# Mutating an antibody Fv against a Halalkalicoccus UspA domain protein

The target was a UspA domain protein from Halalkalicoccus: MQILVPIDGSGSSFDALRFGVEFARGFDADLAVVHFAAERTEATDDLFERARGEIRDGGLEADPELIETDVVTESGAARKVGERIVSLARERGYDHVVMGRATSGRLERFVVGSASEAVVEESDLPVTLIP

The starting Fv, with heavy (HC) and light (LC) chains each numbered sequentially: VH: QVQLQESGPGLVAPSQSLSITCTVSGFSLTDSFVNWVRQPPGKGLEWLGMILRFGFTLYNSALKSRLSISKDNSKSQVFLKMNSLHTDDTARYYCARNRKKKGFYWGQGTTVTVSS VL: DIVLTQSPASLSASVGETVTITCRASGNIKKYLAWYQQKQGKSPQLLVYYANKLADGVPSRFSGSGSGTQYSLKINSLQPDDFGSYYCQHLFFPTTFGGGTKLEIK

Predicted structure:
């Protein structure tokens, strides 16, 4: 079983990461943690350091992966990131997506949380949304 | 030996609250997920929710507004609370341990009747 | 949420017959499916996990099969002790159960 957790630095994406770590450990499942950005920056490195801390604290080992994409800089980025999450899950054979939800749908800087509606709408595999 | 034992009120009036305790032995609540499932008389199995090792909870979306699951790891107890009972909530209530990918290991269940 | 559609809802058969119960998932559950037997007044008991693996102590006349969205439980050479209800369950979240199959012996 392979579980995908997209992250964007929001509190809800990290709640989703903590849930996903606990679930993966309880099922002996593999955990894949991804972040979407146009390029790797120091902010990416800081985000991944936080994520590795949560993963180790939950008793797993996994390295967060950067998915480089320009869609994050485009109009309608949330929907396009949602579509990328679904296509990535199909391409890599992920079994389950665990992701955070935007609290109001107004937090455009937190692209993964804003993408959650598109993922639920477009995905034919299980999606757990963490408020 | 792994065991789960449910203890509930038996009979409850409509509009009141249901509280059921699941007492576990042979495993630690810090190492396992615990689920709640109910079965109305002559009907199928309905998953109610679960509590994870570190206290995260997930609920059946149709019942979420009425459910609360909590636990006390030191007492090896998991608690189910359901508010605003209806007669349709009459069922046998089970707690069950996740066996990872192998499905559930079930308690004996406790029958709750919601009646005036 | 993934819905499991179990059929038939009820089934009558004679001792010695072979019966098959089916479980269809609304999405791909990748063999993360369990089968349970429940006798009247008892808790469900695991028969099959991961679609086709027998639980400890289950007679070899029980077998599970399937992948993707289509799964089956087969009982060869039906015995009187096989009377009861049967349920499938998928193990994704939220987990759900099939509607059940009541097996009655003629």
């Amino acid at each position: 079983m392979q579980i995908l957790v997209p992250i964007d630095g929001s509190g809800s994406s990290f709640d989703a990461l903590r849930f996903g770590v606990e679930f993966a450990r309880g099922f002996d499942a593999d955990l894949a943690v991804v972040h979407f950005a146009a390029e790797r920056t120091e902010a990416t490195d800081d985000l991944f350091e936080r994520a590795r801390g949560e993963i180790r604290d939950g008793g797993l080992e996994a390295d967060p992966e950067l998915i480089e994409t320009d869609v994050v800089t485009e109009s309608g980025a949330a929907r396009k990131v949602g579509e990328r999450i679904v296509s990535l899950a199909r391409e890599r054979g992920y079994d389950h997506v665990v992701m955070g939800r935007a609290t109001s749908g107004r937090l455009e800087r937190f692209v993964v949380g804003s993408a959650s509606e598109a993922v639920v709408e477009e995905s034919d595999l299980p999606v757990t949304l963490i408020p | 030996q792994v065991q789960l034992q449910e203890s509930g009120p038996g009979l409850v009036a409509p509009s009141q609250s249901l509280s059921i305790t699941c007492t576990v032995s042979g495993f630690s609540l810090t190492d396992s997920f615990v689920n709640w499932v109910r079965q109305p008389p002559g009907k199928g199995l309905e998953w109610l929710g679960m509590i994870l090792r570190f206290g995260f909870t997930l609920y059946n979306s149709a019942l979420k507004s009425r459910l609360s699951i909590s636990k006390d790891n030191s007492k090896s107890q998991v608690f189910l609370k359901m508010n605003s009972l209806h007669t349709d909530d009459t069922a046998r209530y089970y707690c069950a341990r996740n066996r990872k990918k192998k499905g559930f290991y079930w308690g004996q269940g406790t029958t709750v009747t919601v009646s005036s | 949420d993934i819905v499991l559609t179990q059929s038939p809802a009820s089934l009558s058969a004679s001792v010695g017959e072979t019966v098959t119960i089916t479980c269809r998932a609304s999405g791909n559950i990748k063999k993360y499916l369990a089968w349970y037997q429940q006798k009247q007044g008892k808790s469900p008991q695991l028969l099959v996990y991961y679609a086709n693996k027998l639980a400890d102590g289950v007679p070899s006349r029980f077998s599970g099969s399937g992948s993707g969205t289509q799964y089956s439980l087969k009982i060869n050479s039906l015995q009187p002790d096989d009377f009861g209800s049967y349920y499938c369950q998928h193990l994704f979240f939220p987990t759900t159960f099939g509607g059940g199959t009541k097996l009655e012996i003629k």

All structures and binding changes here were predicted computationally, and none was measured.

## 1. LC position 93

Relative to the starting baseline, isoleucine in place of LC Phe93 strengthened the predicted association. The starting Fv had no reliable placement on the target, whereas Ile93 now lay against target Phe19 and Phe23 and made a backbone hydrogen bond to target Thr128. The smaller, branched side chain may have fitted better beside those rings. The mutation was kept.

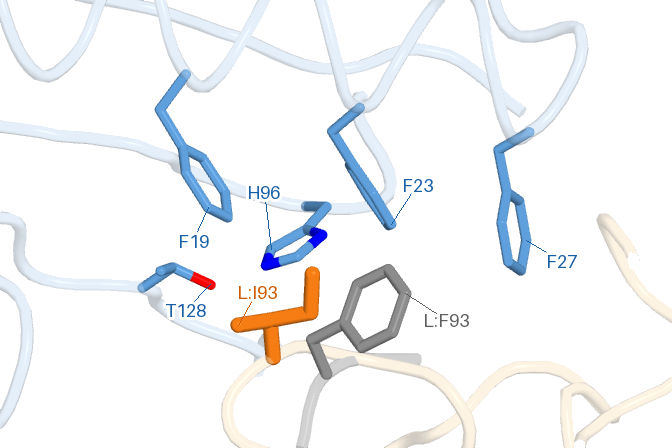
Isoleucine (orange) in place of LC Phe93 (gray), with target residues including Phe19, Phe23 and Thr128 in blue. Throughout, dashed lines are the polar contacts of just the one model drawn; only those that persist from model to model count as bonds in the text.

## 2. HC position 33

With proline in place of HC Phe33, the variant was predicted to bind far more weakly than the baseline. Phe33 had covered Glu22, Phe23 and Gly26 on a target helix, and without it no convincing binding mode remained. Proline removed a broad aromatic surface and may also have distorted CDR-H1. Phe33 stayed.

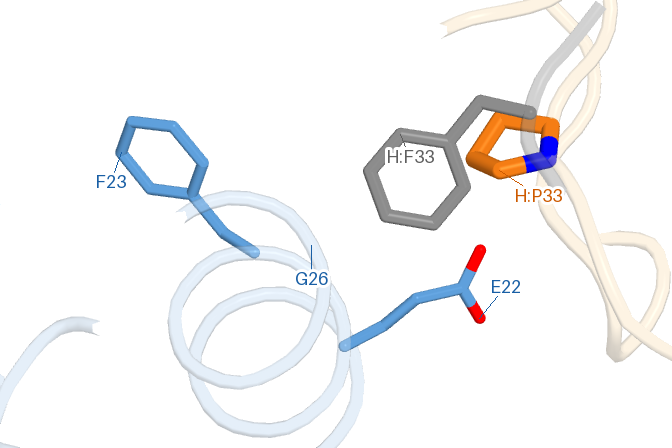
Proline in place of HC Phe33, beside target Glu22, Phe23 and Gly26.

## 3. HC positions 33, 52 and 100, LC position 32

For leucine in place of HC Phe33, isoleucine in place of HC Leu52, asparagine in place of HC Lys100 and isoleucine in place of LC Tyr32, computed binding was much weaker. Alongside Phe33's helix contacts, Leu52 had rested on target Phe19 and Glu22, and Tyr32 on target Met1 and Phe27, while Lys100 only grazed the surface.

The variant could not be placed reliably and was dropped. Losing two rings plausibly thinned the packing, but no single mutation could be blamed.

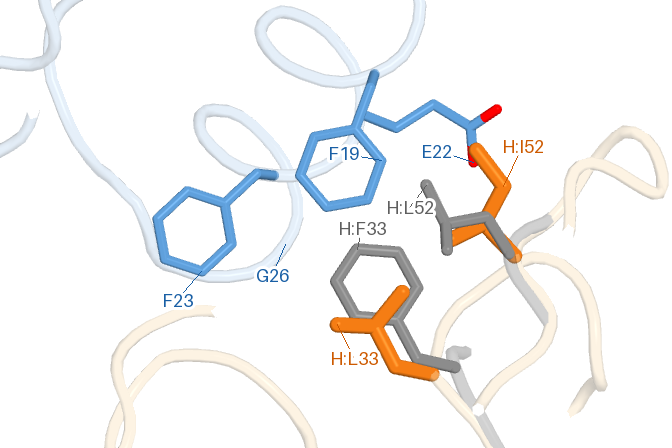
Leucine in place of HC Phe33 and isoleucine in place of HC Leu52, overlaid on the baseline pose near target Phe19, Glu22 and Phe23.

## 4. HC positions 53, 56, 58 and 100

Put simply, tyrosine in place of HC Arg53, glutamate in place of HC Phe56, phenylalanine in place of HC Leu58 and tyrosine in place of HC Lys100 made the modelled Fv stick far less tightly. Arg53 had formed a salt bridge with target Glu22, Phe56 had leaned on target Arg18, and the other two made only glancing contact. The variant's position was too uncertain to show which change mattered, and the baseline stood.

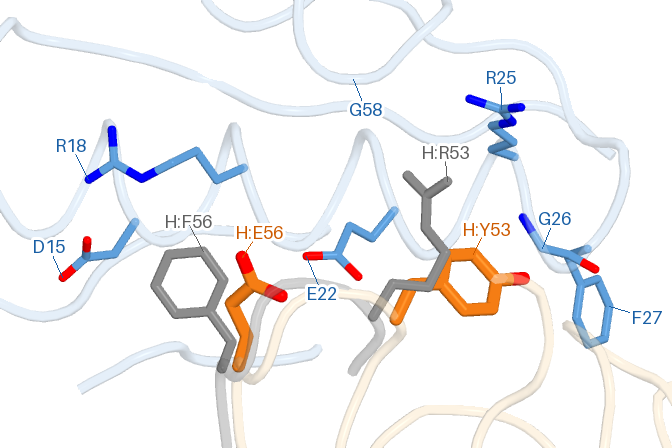
Tyrosine in place of HC Arg53 and glutamate in place of HC Phe56, overlaid on the baseline pose near target Arg18, Glu22 and Arg25.

## 5. LC position 93

Per the model, leucine in place of LC Ile93 probably left affinity about the same. Leucine preserved the packing against target Phe19 and Phe23 and the backbone hydrogen bond to target Thr128, suggesting that either aliphatic shape suited this spot. Ile93 was retained.

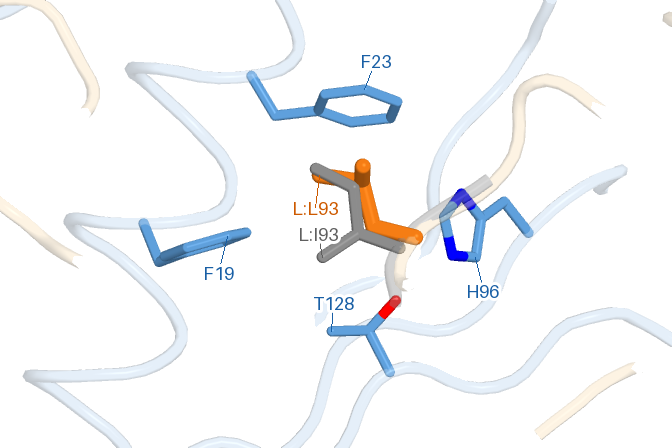
Leucine in place of LC Ile93, with target Phe19, Phe23, His96 and Thr128.

## 6. HC position 53, LC position 92

Lysine in place of HC Arg53 with arginine in place of LC Phe92 was a large predicted regression from the baseline. Lysine kept the charge that had paired with target Glu22, but arginine put a charge where a ring had nestled against target Met1, His96 and Pro126. That made LC position 92 the likelier culprit, though it was not tested alone. No dependable pose emerged, and neither mutation was kept.

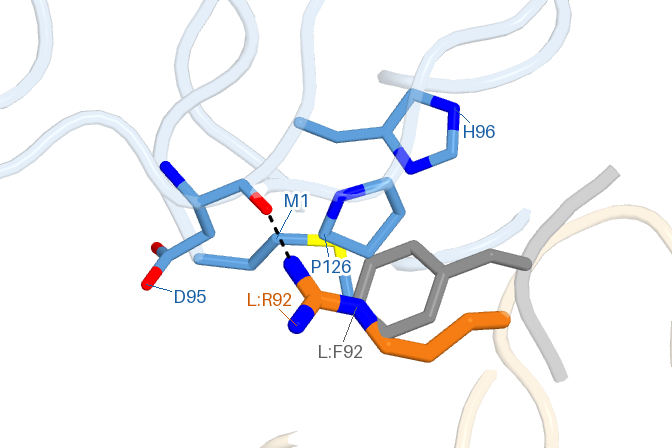
Arginine in place of LC Phe92, near target Met1, His96 and Pro126.

## 7. HC position 54, LC position 30

Relative to the baseline, lysine in place of HC Phe54 and tryptophan in place of LC Lys30 weakened the predicted association. Phe54 had met target Glu22 through packing and a backbone hydrogen bond. Lys30 had made a salt bridge with target Asp95, which neutral tryptophan could not replace, and that loss may have contributed. The variant had no settled pose and was discarded.

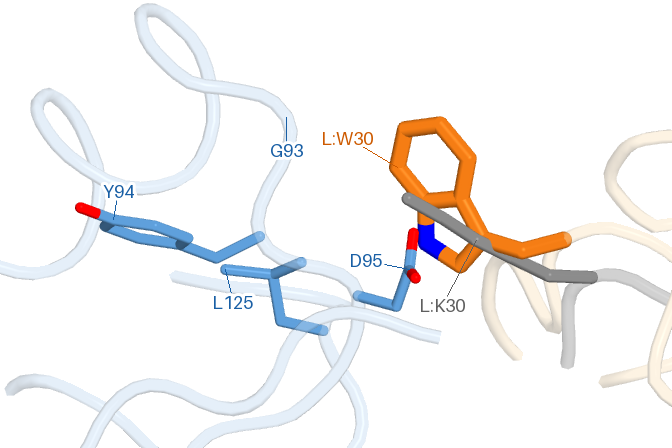
Tryptophan in place of LC Lys30, near target Gly93, Tyr94 and Asp95.

## 8. HC position 53, LC position 92

With histidine in place of HC Arg53 and tryptophan in place of LC Phe92, variant and baseline were predicted to bind about equally. Histidine still touched target Glu22, but shed both the salt bridge and an unfavorable approach to the positive target Arg25. Tryptophan kept the old ring's contacts and added target Phe23 and Asp95.

Elsewhere, HC Lys101 reached target Met1, while LC Leu91 left target Phe27. Gains and losses may have cancelled, and the baseline was unchanged.

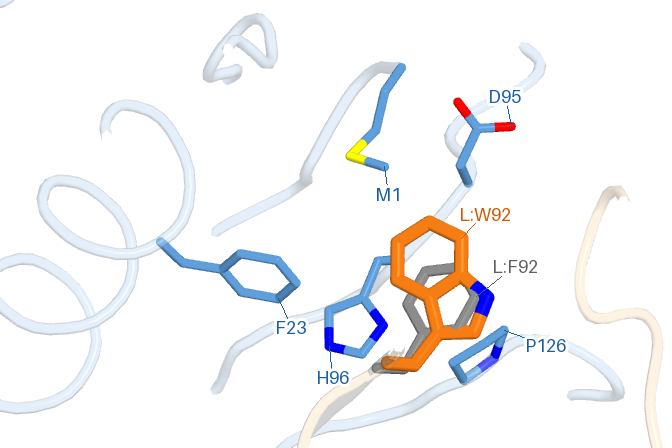
Tryptophan in place of LC Phe92, among target Met1, Phe23, Asp95, His96 and Pro126.

## 9. HC positions 100 and 101

For glycine in place of HC Lys100 and arginine in place of HC Lys101, computed binding was essentially unaltered. Position 100 only skimmed target Gly26 and Phe27 either way, so its side chain seemed dispensable. Arg101 sat more loosely on target Phe27 than lysine had, while HC Asn98 gained contact with that ring. LC Phe92 lost target Pro126, and LC Ile93 lost its bond to target Thr128. Both lysines stayed.

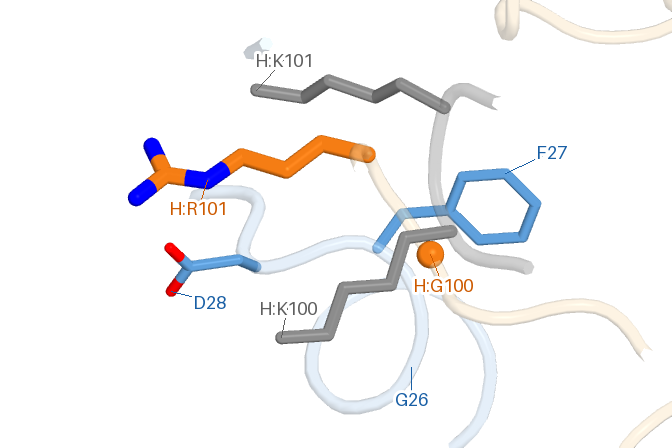
Glycine in place of HC Lys100 and arginine in place of HC Lys101, beside target Gly26, Phe27 and Asp28.

## 10. HC position 52, LC positions 30, 92 and 94

In short, proline in place of HC Leu52, aspartate in place of LC Lys30, arginine in place of LC Phe92 and phenylalanine in place of LC Pro94 greatly loosened the predicted grip. Pro94 had made no consistent contact, but Leu52 and Phe92 had supplied hydrophobic packing, and aspartate reversed the charge facing target Asp95. Any of these could explain the lack of a credible pose. None was carried forward.

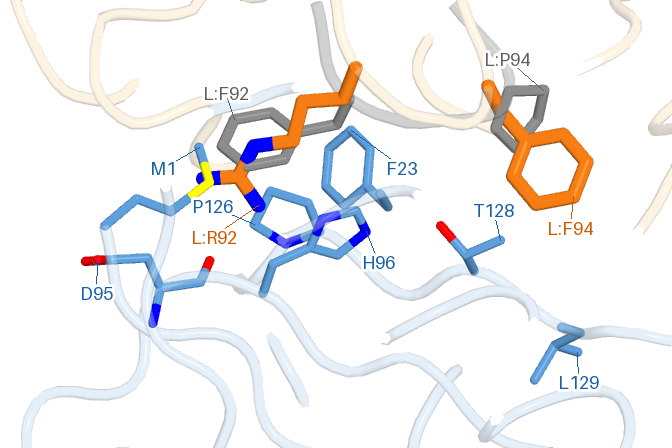
Arginine in place of LC Phe92 and phenylalanine in place of LC Pro94, overlaid on the baseline pose near target Met1, His96, Pro126 and Thr128.

## 11. HC position 100, LC position 30

Per the model, isoleucine in place of HC Lys100 and arginine in place of LC Lys30 probably lowered affinity sharply. The old contacts did not explain this well: Lys100 was marginal, and arginine could in principle still have paired with target Asp95. Since glycine had been tolerated at HC position 100, shape may have mattered more than charge. The variant had no trustworthy placement and was dropped.

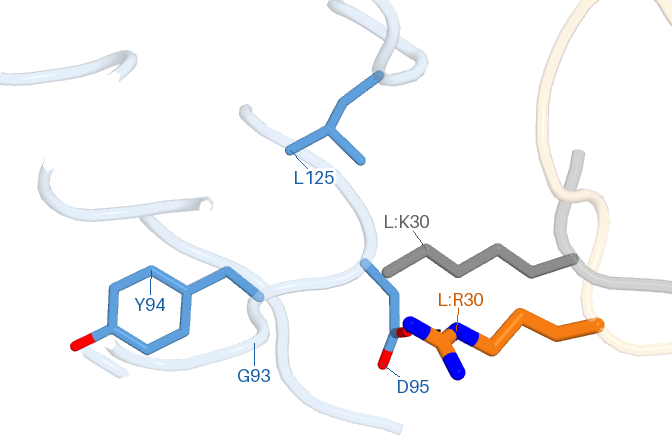
Arginine in place of LC Lys30, near target Gly93, Tyr94 and Asp95.

## 12. HC position 53, LC position 91

Phenylalanine in place of HC Arg53 with proline in place of LC Leu91 was a large predicted improvement on the baseline. Phe53 kept the backbone hydrogen bond to target Glu22 and the packing on target Glu22 and Arg25. It gave up the salt bridge but removed a positive charge next to Arg25.

Pro91 only brushed target Phe27, while HC Asn98, LC Phe92 and LC Ile93 closed in on that ring. The latter two lost their links to target Pro126 and Thr128, respectively. Histidine had also removed the repulsion in variant 8 without a net gain, so better packing probably contributed here. Both mutations entered the baseline, their separate effects unknown.

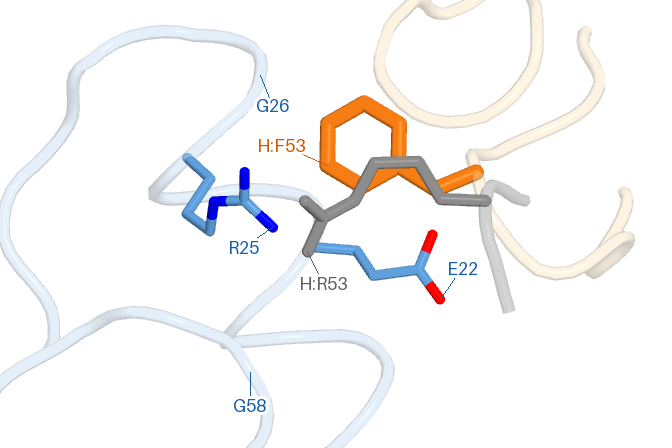
Phenylalanine in place of HC Arg53, beside target Glu22, Arg25 and Gly26.

## 13. LC position 94

Relative to the new baseline, valine in place of LC Pro94 strengthened the predicted association. Proline had lacked steady contact, and valine only lightly touched target His96 and Thr128. However, LC Ile2 gained packing on target Pro126, and LC Ile93 reached target Ile3 while losing a backbone hydrogen bond to target His96. Lifting proline's backbone constraint may have let CDR-L3 settle differently. Valine was kept.

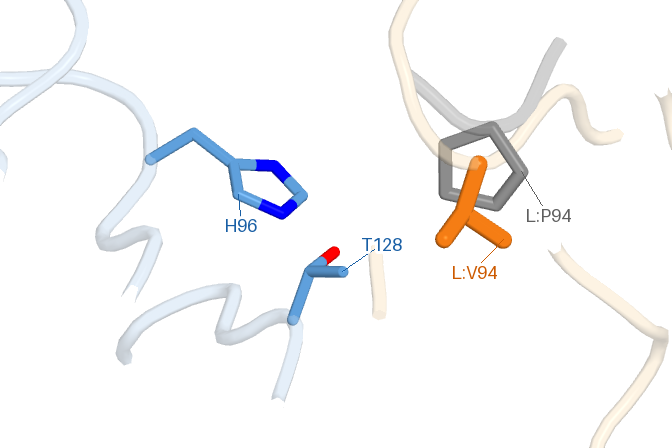
Valine in place of LC Pro94, near target His96 and Thr128.

## 14. LC position 32

With phenylalanine in place of LC Tyr32, the variant was predicted to bind more weakly than the baseline. Tyrosine had touched target Met1 and Phe27, whereas phenylalanine reached only Met1. The hydroxyl apparently supplied useful reach, and the baseline stood.

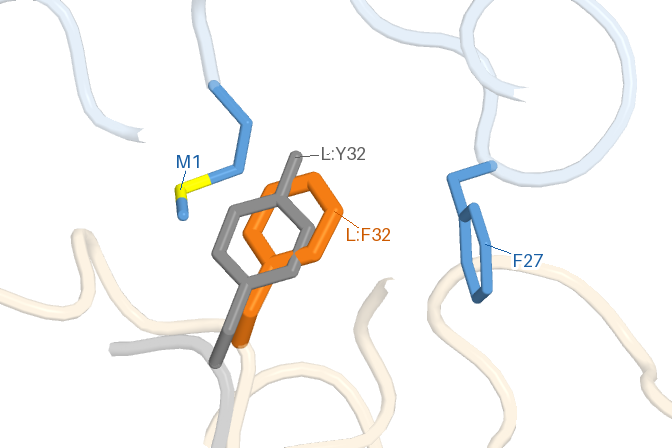
Phenylalanine in place of LC Tyr32, with target Met1 and Phe27.

## 15. HC positions 54, 98 and 102, LC position 32

For asparagine in place of HC Phe54, threonine in place of HC Asn98, glutamate in place of HC Lys102 and phenylalanine in place of LC Tyr32, computed binding was tighter. Asn54 kept the existing contacts with target Glu22 and added a hydrogen bond, as suits an amide beside a carboxylate. Thr98 packed against target Phe27, which Asn98 by then only grazed. Position 102 had no stable contact either way.

LC Phe32 again missed target Phe27, and HC Lys100 lost it too. Because Phe32 alone had been unfavorable, the HC mutations probably outweighed its cost. All four were kept.

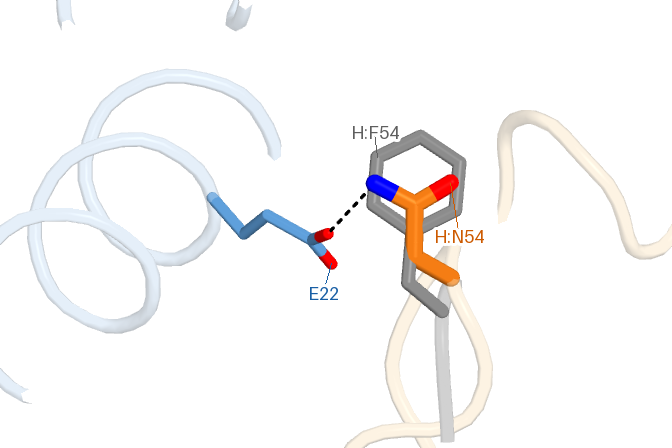
Asparagine in place of HC Phe54, beside target Glu22.

## What the predictions favor

Variant 15 was the best design, predicted to bind far better than the start: VH: QVQLQESGPGLVAPSQSLSITCTVSGFSLTDSFVNWVRQPPGKGLEWLGMILFNGFTLYNSALKSRLSISKDNSKSQVFLKMNSLHTDDTARYYCARTRKKEGFYWGQGTTVTVSS VL: DIVLTQSPASLSASVGETVTITCRASGNIKKFLAWYQQKQGKSPQLLVYYANKLADGVPSRFSGSGSGTQYSLKINSLQPDDFGSYYCQHPFIVTTFGGGTKLEIK

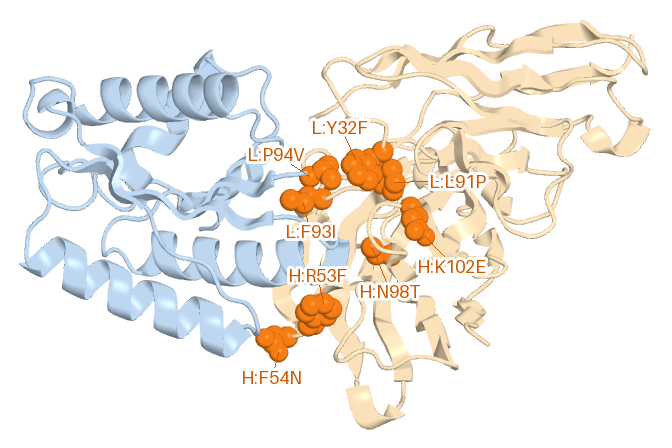
The final complex, with the target pale blue, the binder pale orange and side chains that differ from the start as orange spheres.

The predictions favored hydrophobic cover over the target helix from Arg18 to Phe27. HC Phe33, Phe53 and Phe56 supplied rings, supported by HC Met50, Leu52, Leu58 and Thr98. An aromatic at LC position 92 and an aliphatic at LC position 93 extended that cover to target Met1, Ile3 and His96.

Polar contacts complemented this packing. HC Asn54 hydrogen-bonded to target Glu22, HC Lys101 bonded to the backbone of target Phe27 and Asp28, and LC Lys30 paired with target Asp95.

Single mutations argued against proline at HC position 33, phenylalanine at LC position 93 and removing the LC Tyr32 hydroxyl on its own. Arginine at LC position 92 and replacements for LC Lys30 or HC Leu52 also looked worth avoiding, though that evidence came only from combined mutations.